Target, carrier domain-containing protein from unclassified Gemmatimonadota: MPVTEILERTRAYVRDNFLYMRPDFVLGDDDPLLAKGVIDSMGVMEMIGFLTSEFGIAVADEEVTEENLGSVSAIARFVSGKARQTEAA

Starting nanobody, numbered sequentially from its first residue: QVQLQESGGGLVQPGGSLRLSCAASGDTSSMRAVGWYRQAPGHQRELVAVKIVGGGRMYTESVKGRFTISRDNARKMVYLQMNSLKPEDTAVYYCNALLVYPTGSGNLLEDYWGQGTQVTVSS

Backbone model:
Amino acid sequence: MPVTEILERTRAYVRDNFLYMRPDFVLGDDDPLLAKGVIDSMGVMEMIGFLTSEFGIAVADEEVTEENLGSVSAIARFVSGKARQTEAA
Amino acid sequence: QVQLQESGGGLVQPGGSLRLSCAASGDTSSMRAVGWYRQAPGHQRELVAVKIVGGGRMYTESVKGRFTISRDNARKMVYLQMNSLKPEDTAVYYCNALLVYPTGSGNLLEDYWGQGTQVTVSS
């Protein structure tokens, strides 16, 4: 799956589930989701569920970090790397 | 069930430090995240810091570099070290635990909360 499609689906999920009450909020791909108050700890766990079901990846406990999951762009990079590993195996 | 008890709040001058503690008891086996939220008068409760069990730490923007969350798993304690305190940090601080139960179609999520501890930074 192209990284641009992963970006698009992730943006839509965040807007539909966490920003629907704030239609004027401008979400940048690099905006830190937790630090800017877009999501909280429950939102992080819901995001992991979305990533698992939408993209067919597994997320290990130690992979739940701001580097991997802290922004739309970080998520897309993380998902893209996981998907390539699954396909190569 | 998890019970949470905060301590360590108080009155401090701007620039000062406080360390909040949170004691967890009960069945912590499904706990996946622990953290601190705060609520100032007239504001919604906001996330301050979270520690993902087995994973990373995350902070709200306004406290990065000043606050540090830590966990002592053996003692079932969660701490928030608050340095360089500002009047804007004045709030009731709540300890939170998030439990996650995997299911066949998704996850069941449960929150547990302490009663809160007051932090007042007076100028």
């Amino acid at each position: 799956m192209p990284v641009t499609e992963i970006l698009e689906r992730t943006r839509a999920y965040v807007r539909d589930n966490f920003l629907y009450m704030r239609p004027d909020f401008v979400l940048g791909d690099d905006d830190p989701l937790l630090a800017k108050g877009v999501i909280d700890s429950m939102g992080v766990m819901e995001m992991i569920g979305f990533l698992t079901s939408e993209f067919g990846i597994a997320v290990a406990d130690e992979e739940v970090t701001e580097e991997n999951l802290g922004s739309v762009s970080a998520i897309a990079r993380f998902v893209s790397g996981k998907a390539r590993q699954t396909e190569a195996a | 069930q998890v019970q949470l008890q905060e301590s360590g709040g108080g009155l401090v001058q701007p620039g000062g430090s406080l360390r909040l503690s949170c004691a967890a008891s009960g069945d912590t086996s499904s706990m996946r995240a622990v953290g601190w939220y705060r609520q100032a008068p007239g504001h919604q409760r906001e996330l301050v810091a979270v520690k993902i069990v087995g994973g990373g730490r995350m902070y709200t923007e306004s406290v990065k570099g000043r606050f540090t969350i830590s966990r002592d798993n053996a003692r079932k304690m969660v701490y928030l070290q608050m340095n360089s305190l500002k009047p804007e940090d004045t709030a009731v601080y709540y300890c939170n635990a998030l439990l996650v139960y995997p299911t066949g179609s998704g996850n069941l999520l449960e929150d547990y909360w302490g009663q809160g501890t007051q932090v007042t930074v007076s100028s």

The structures and the effects on binding given here are all computed predictions, not experimental measurements.

## Mutant 1: Arg32Tyr/Gly54Ser/Gly55Asp

Together, Arg32Tyr in CDR1 and Gly54Ser and Gly55Asp in CDR2 are predicted to be strongly damaging compared with the starting nanobody. In that design, binder Arg32 packs against target Met45 and forms a salt bridge with target Asp61. Binder Gly54 forms a backbone-to-backbone hydrogen bond with target Glu62, and its neighbor Gly55 makes only slight contact with target Asp61, Glu62 and Val64. The mutant has no reliable modelled pose, so its new contacts cannot be read. Charge is a plausible reason: the mutant loses a positive side chain and gains a negative one near acidic target residues. The three mutations are not separated, and none is carried forward.

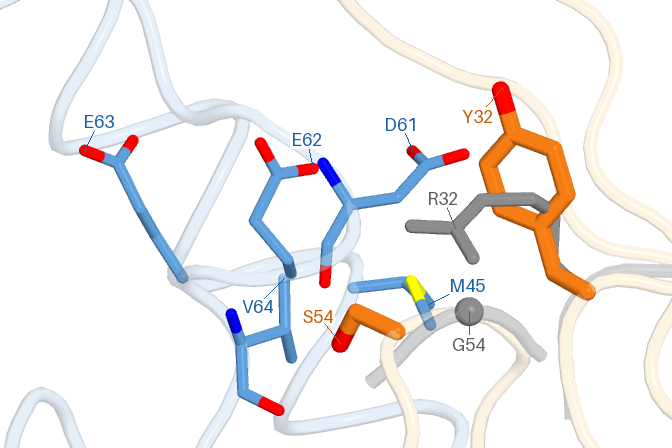
Close-up of Arg32Tyr and Gly54Ser laid onto the earlier design's pose, with old side chains in gray, new ones in orange and target residues, including Met45, Asp61 and Glu62, in blue. Only one of the repeated predictions is pictured each time, with dashes for its possible hydrogen bonds; a bond that most other predictions lack is treated as absent in the text.

## Mutant 2: Ile52Thr/Leu98Ile

Combining Ile52Thr in CDR2 with Leu98Ile in CDR3 is computed to be favorable relative to the starting nanobody. Binder Ile52 packs on target Met45 and Val64. Thr52 gives up Met45 but packs on target Asp61 and Val64, and its side chain hydrogen-bonds to the backbone of Asp61. At position 98, Ile keeps the packing that Leu has on target Ser41, Met42 and Met45. Elsewhere, binder Ala33 now packs on Met45 and binder Tyr37 on Ser41, while the backbone hydrogen bond of binder Gly54 moves to Asp61. Binder Glu61 loses its contacts with target Ala35, and binder Gly56 its backbone bond with Val64. The new polar contact of Thr52 may help, though the two mutations are not tested apart. Both are carried forward in the best design so far.

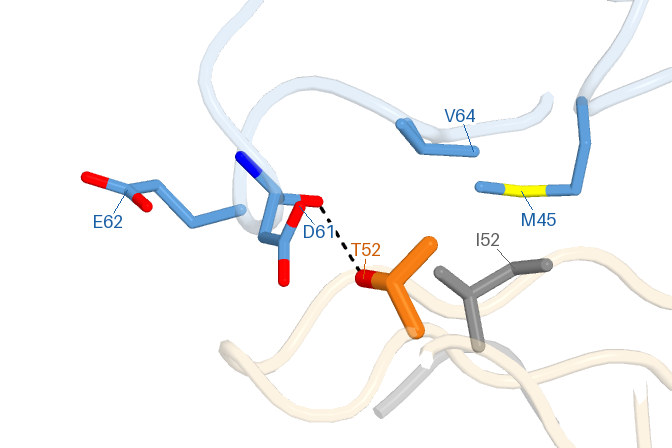
Close-up of Ile52Thr with target residues Met45, Asp61, Glu62 and Val64.

## Mutant 3: Gly55Thr/Asn96Leu

Gly55Thr in CDR2 and Asn96Leu in CDR3, made together, are expected to hurt binding badly compared with the best design so far. Before the change, binder Asn96 hydrogen-bonds to target Ser41, and binder Gly55 lightly touches target Asp61 and Glu62. Neither replacement can be placed with any certainty in the model. A likely contributor is polarity, since the side chain of Leu cannot hydrogen-bond to Ser41 as Asn can. The part played by Thr55 remains unknown. Both positions stay as they were.

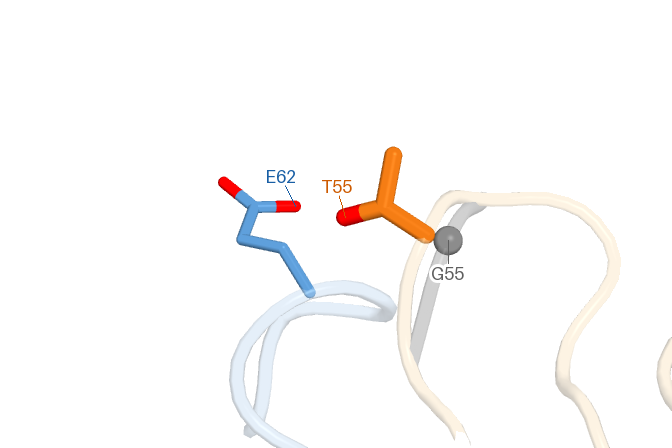
Close-up of Gly55Thr with target residue Glu62.

## Mutant 4: Gly55Ala/Ile98Tyr/Leu109Ile

Gly55Ala in CDR2, with Ile98Tyr and Leu109Ile in CDR3, is predicted to diminish binding greatly against the best design so far. Binder Ile98 packs on target Ser41, Met42 and Met45, and binder Leu109 packs on Met42, Met45 and Glu46. Gly55, by contrast, has only marginal contact with target Asp61 and Glu62. The modelled pose of the mutant is too uncertain to show what replaces these contacts. Tyr is considerably larger than Ile, so it may not fit the space that Ile98 fills, but this mutant cannot assign the loss to one position. The best design so far is unchanged.

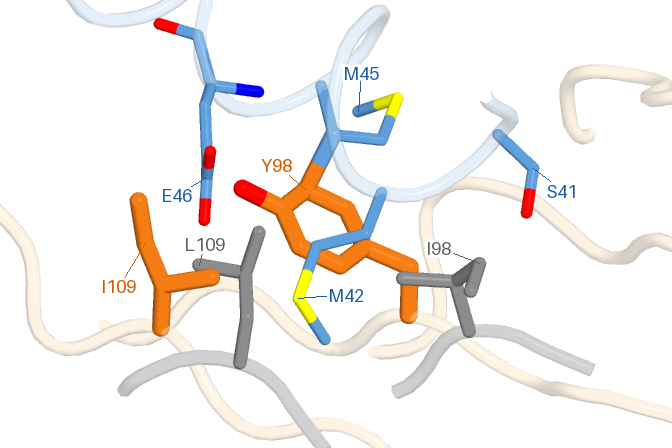
Close-up of Ile98Tyr and Leu109Ile with target residues Ser41, Met42, Met45 and Glu46.

## Mutant 5: Arg57Asn/Ile98Val/Asp111Gly

This mutant joins Arg57Asn in CDR2 to Ile98Val and Asp111Gly in CDR3, and it is computed to be highly unfavorable beside the best design so far. Binder Arg57 contributes a backbone-to-backbone hydrogen bond with target Val64. Binder Ile98 packs on target Ser41, Met42 and Met45, and binder Asp111 packs on Met42. None of these contacts can be followed into the mutant, whose pose is unreliable. Val98 and Gly111 are both smaller than the residues they replace, so reduced packing against the target is a reasonable inference. The individual effects are unresolved, and all three mutations are dropped.

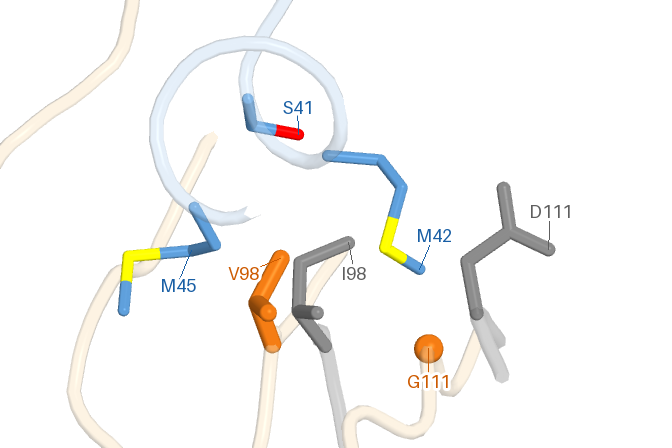
Close-up of Ile98Val and Asp111Gly with target residues Ser41, Met42 and Met45.

## Mutant 6: Thr52Asp/Gly54Tyr/Asp111Met

Thr52Asp and Gly54Tyr in CDR2, together with Asp111Met in CDR3, are predicted to be severely damaging to the best design so far. Binder Thr52 packs on target Asp61 and Val64 and hydrogen-bonds through its side chain to the backbone of Asp61. Binder Gly54 reaches the same target residue with a backbone hydrogen bond, while binder Asp111 packs on target Met42. The model gives no dependable arrangement for the replacements. Asp52 would put a negative charge close to the negative charge of Asp61, which may be part of the problem. Tyr54 and Met111 could also contribute. The earlier residues are retained.

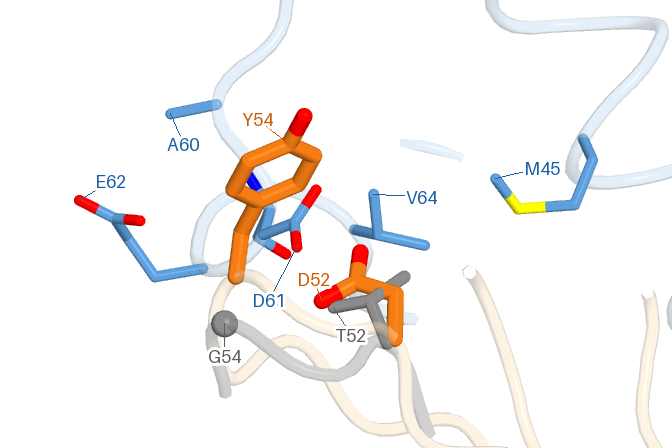
Close-up of Thr52Asp and Gly54Tyr laid onto the earlier design's pose, with target residues including Met45, Asp61, Glu62 and Val64.

## Mutant 7: Thr52Tyr/Gly56Ile/Asp111Lys

With Thr52Tyr and Gly56Ile in CDR2 and Asp111Lys in CDR3, binding is expected to suffer a large loss relative to the best design so far. Thr52 of the binder has its packing and side-chain hydrogen bond at target Asp61, plus packing on Val64. Binder Gly56 forms a backbone-to-backbone hydrogen bond with Asp61, and binder Asp111 packs on target Met42. What becomes of these contacts is unclear, because the mutant is not modelled reliably. Ile56 adds a bulky side chain where Gly has none, which may disturb this closely placed loop. The mutations are not separated, and none is kept.

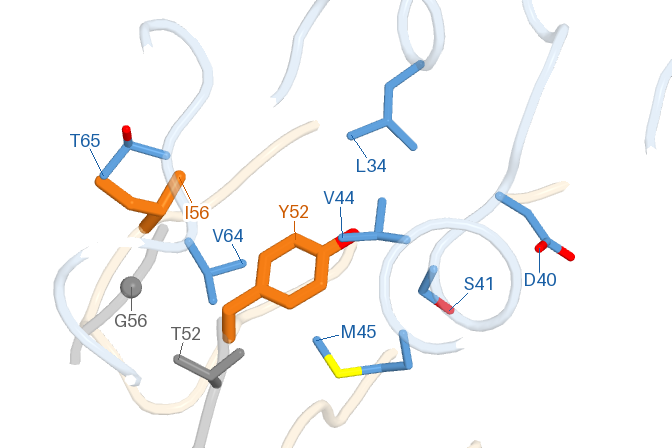
Close-up of Thr52Tyr and Gly56Ile with target residues including Ser41, Val44, Met45 and Val64.

## Mutant 8: Gly55Tyr/Leu109Gly

The pair Gly55Tyr in CDR2 and Leu109Gly in CDR3 is predicted to be very damaging when set against the best design so far. Binder Leu109 packs on target Met42, Met45 and Glu46, whereas binder Gly55 only grazes target Asp61 and Glu62. No trustworthy pose is available for either new residue. Gly109 has no side chain with which to replace the nonpolar packing of Leu, a probable contributor to the loss. Tyr55 may matter as well, and the pair does not show how much. Neither mutation goes forward.

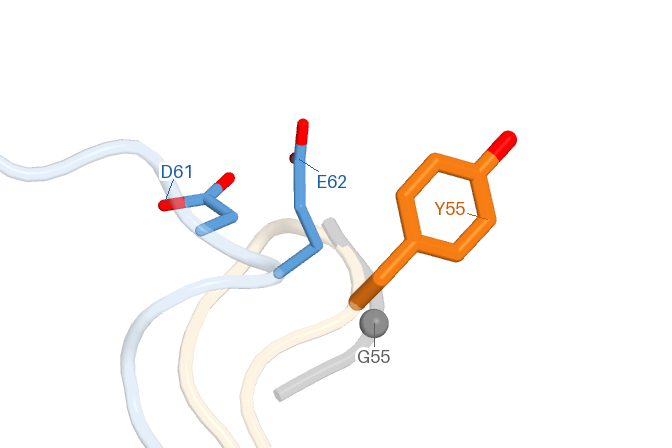
Close-up of Gly55Tyr with target residues Asp61 and Glu62.

## Mutant 9: Val53Ala/Tyr59Phe

Val53Ala and Tyr59Phe, both in CDR2, are together computed to be strongly unfavorable compared with the best design so far. Binder Val53 sits at the margin of the interface, lightly touching target Asp61, and Ala53 does the same. Binder Tyr59 has slight contact with target Leu34 and Glu66; Phe59 keeps the first and loses the second. These small differences do not account for so large a predicted loss, and the cause is left open. Val53 and Tyr59 remain in place.

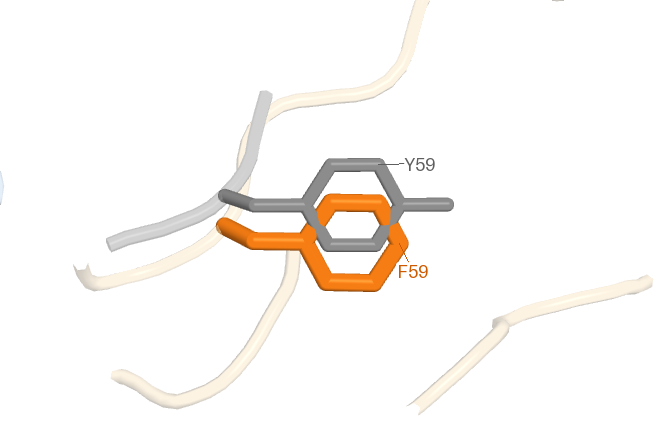
Close-up of Tyr59Phe, with no target residue close enough to be drawn.

## Mutant 10: Asn96Val/Leu109Asn

Changing two CDR3 residues at once, Asn96Val and Leu109Asn, is predicted to diminish binding heavily relative to the best design so far. The original binder Asn96 hydrogen-bonds to target Ser41, and the original Leu109 packs on target Met42, Met45 and Glu46. The mutant's own contacts cannot be read from its uncertain pose. A mismatch of polarity is a fair inference: nonpolar Val faces the Ser41 site, and polar Asn takes the place of Leu beside the two methionines. The separate costs are not known. Both original residues are retained.

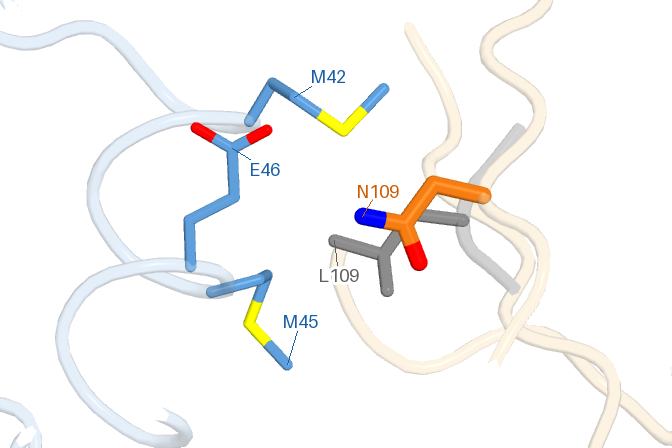
Close-up of Leu109Asn laid onto the earlier design's pose, with target residues Met42, Met45 and Glu46.

## Mutant 11: Gly55Asn/Arg57Ile

Gly55Asn and Arg57Ile, two CDR2 mutations, are expected to hurt binding plainly against the best design so far. Locally, little changes. Asn55 touches target Asp61 and Glu62 as lightly as Gly55 does, and Ile57 preserves the backbone-to-backbone hydrogen bond that Arg57 makes with target Val64. The visible difference lies in CDR1, where binder Arg32 loses its salt bridge with target Asp61. That lost charge pairing may explain some of the effect, but which mutation causes it is unclear. The best design so far stands.

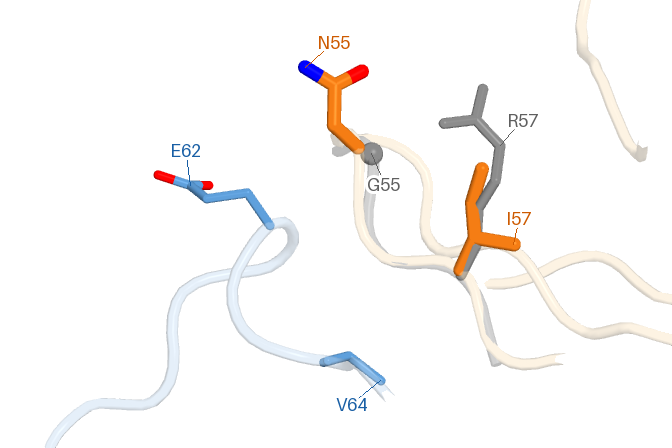
Close-up of Arg57Ile and Gly55Asn with target residues Glu62 and Val64.

## Mutant 12: Gly54Ala/Gly56Asp

Replacing two CDR2 glycines, by Gly54Ala and Gly56Asp, is predicted to be highly damaging to the best design so far. Both binder glycines meet target Asp61: Gly54 through a backbone hydrogen bond, and Gly56 through a bond between the two backbones. Neither contact can be confirmed in the mutant, which lacks a reliable pose. Asp56 would bring a negative charge near Asp61, so repulsion is a possible reason. Whether Ala54 alone would be acceptable is not shown. The glycines stay.

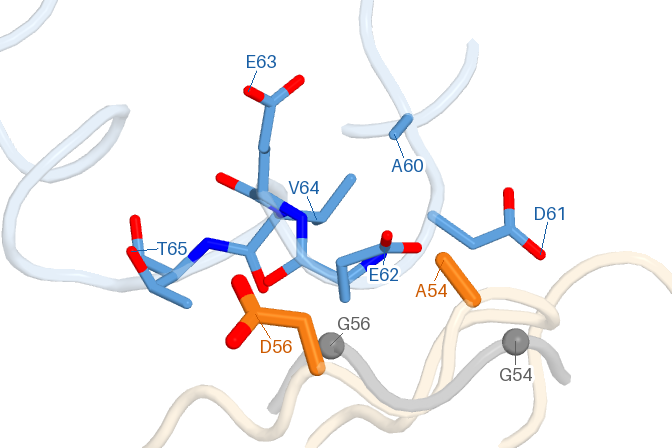
Close-up of Gly56Asp and Gly54Ala laid onto the earlier design's pose, with target residues including Asp61, Glu62 and Val64.

## Mutant 13: Val50Ile/Val53Ile/Glu110Val

Val50Ile and Val53Ile in CDR2, combined with Glu110Val in CDR3, are predicted to be advantageous over the best design so far. Binder Val50 packs on target Ser41, and the larger Ile50 also packs on target Val44. Ile53 touches target Asp61 as slightly as Val53 does, and Val110 has the same marginal contact with target Met42 as Glu110. The added nonpolar contact of Ile50 may contribute, but the benefit belongs to the three mutations as a group. All are carried forward.

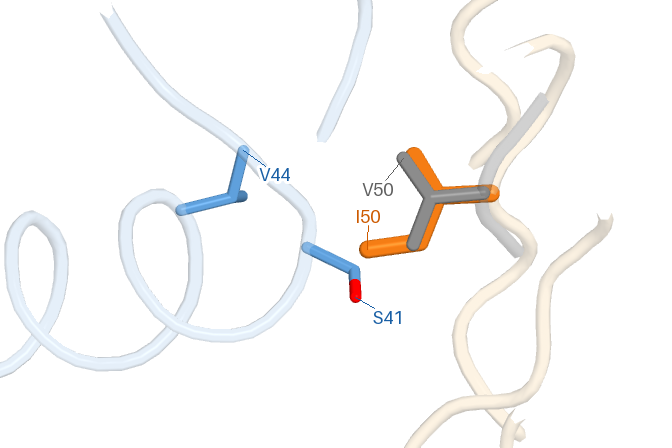
Close-up of Val50Ile with target residues Ser41 and Val44.

## Mutant 14: Ile50Val/Thr52Met

Ile50Val and Thr52Met, both in CDR2, are together predicted to boost binding beyond the best design so far. Binder Val50 keeps the packing on target Ser41 but loses that on Val44. Met52 gives up the side-chain hydrogen bond that Thr52 makes to the backbone of target Asp61. It still packs on Asp61 and Val64, and it adds target Met45. Binder Ala33 no longer packs on Met45, nor binder Leu109 on Glu46. The longer, nonpolar side chain of Met52 may compensate for these losses. Both mutations are carried forward, which returns position 50 to its starting residue.

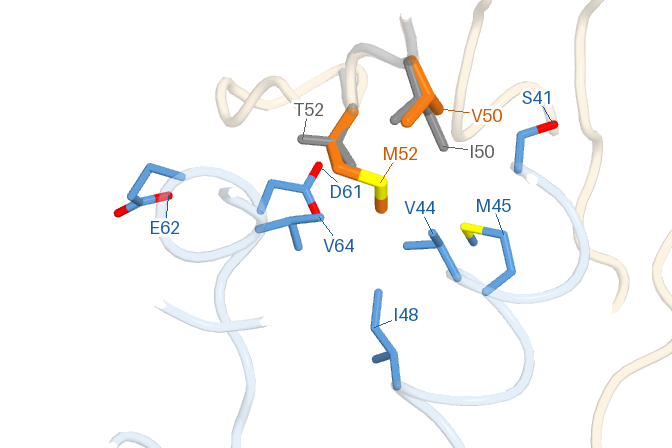
Close-up of Thr52Met and Ile50Val with target residues including Ser41, Val44, Met45, Asp61 and Val64.

## Mutant 15: Met52Ile/Gly55Asn/Asp111Gly

Met52Ile and Gly55Asn in CDR2, made with Asp111Gly in CDR3, are computed to be very unfavorable relative to the best design so far. Binder Met52 packs on target Met45, Asp61 and Val64, binder Asp111 packs on target Met42, and binder Gly55 has slight contact with Asp61 and Glu62. The mutant's pose is too doubtful to trace these contacts. Gly111 has no side chain to pack on Met42, which may account for part of the loss. The roles of Ile52 and Asn55 cannot be isolated. All three mutations are set aside.

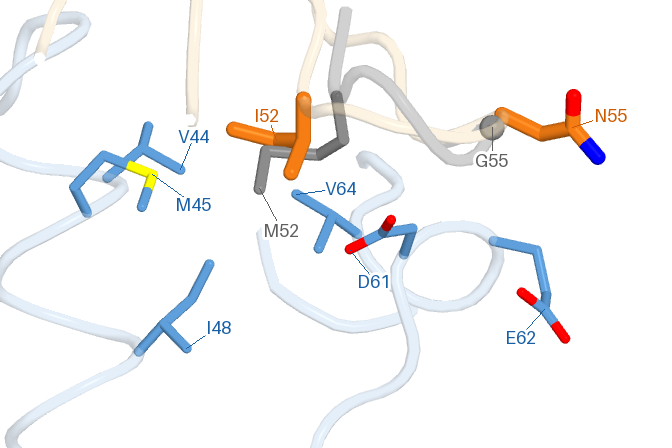
Close-up of Met52Ile and Gly55Asn with target residues including Met45, Asp61, Glu62 and Val64.

## Mutant 16: Ala33Ser/Val50Ile/Ile98Met

Ala33Ser in CDR1, Val50Ile in CDR2 and Ile98Met in CDR3 are jointly expected to hurt binding, clearly though not drastically, compared with the best design so far. The mutated positions keep their contacts: Ser33 lightly touches target Met45, Ile50 packs on target Ser41, and Met98 packs on Ser41, Met42 and Met45. Elsewhere, binder Arg32 gains packing on Met45, while binder Leu47 loses Ser41 and binder Asp111 loses Met42. These lost contacts may contribute, but no single mutation can be blamed. The previous residues are kept.

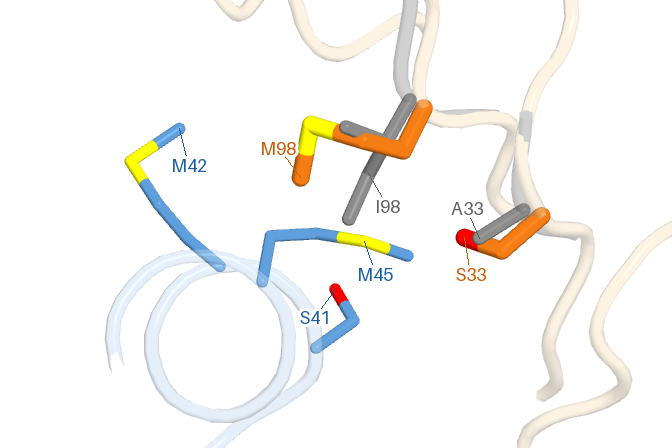
Close-up of Ile98Met and Ala33Ser with target residues Ser41, Met42 and Met45.

## Overall best design

Mutant 14 is the best design overall, and its predicted binding is much more favorable than that of the starting nanobody. It differs from the start by Ile52Met, Val53Ile, Leu98Ile and Glu110Val.

Final nanobody: QVQLQESGGGLVQPGGSLRLSCAASGDTSSMRAVGWYRQAPGHQRELVAVKMIGGGRMYTESVKGRFTISRDNARKMVYLQMNSLKPEDTAVYYCNAILVYPTGSGNLLVDYWGQGTQVTVSS

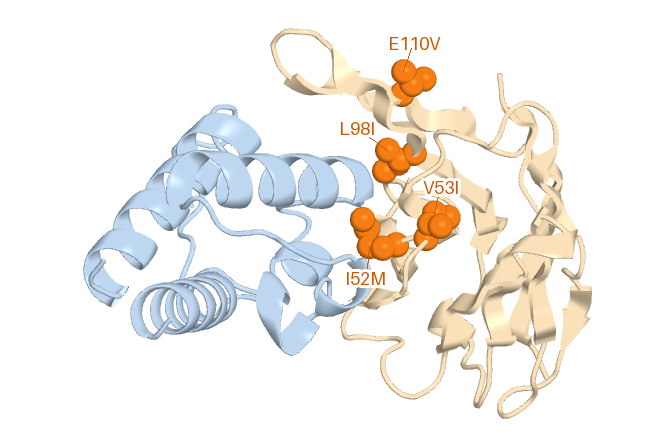
The whole final complex, with the target in pale blue, the binder in pale orange and the side chains that differ from the start as orange spheres.

## What this target wants from a binder

The predictions favor nonpolar side chains against target Met42 and Met45. Binder Ile98 and Leu109 fill this role in CDR3. At 98, Tyr, Val and Met each appear only in losing mutants; at 109, so do Ile, Gly and Asn. At position 52, Met is favored over Thr, although position 50 changes in the same step. Asp, Tyr and a return to Ile at 52 all occur in damaging combinations.

Target Ser41 calls for polar partners. Asn96 and Tyr37 hydrogen-bond to it, and both mutants that replace Asn96 with a nonpolar residue fare badly. Tyr37 is never mutated, nor are Leu47 and Met58, which pack on the target around Leu34.

Near target Asp61 and Val64, the CDR2 loop relies on its backbone. Gly54, Gly55 and Gly56 are best left alone, since every mutant that changes one is predicted to lose. Added negative charge here looks especially risky. Asp111 is also worth keeping, as Gly, Met and Lys all appear there in damaging mutants.

Other positions are less certain. Val and Ile at 50 each occur in improved designs. Ile53 and Val110 arrive together, with little change in contact. The salt bridge of Arg32 with Asp61 is present early but absent from the final interface, so its value is unsettled. As every mutant combines mutations, these preferences are predictions about sets of changes more than proof for any one residue.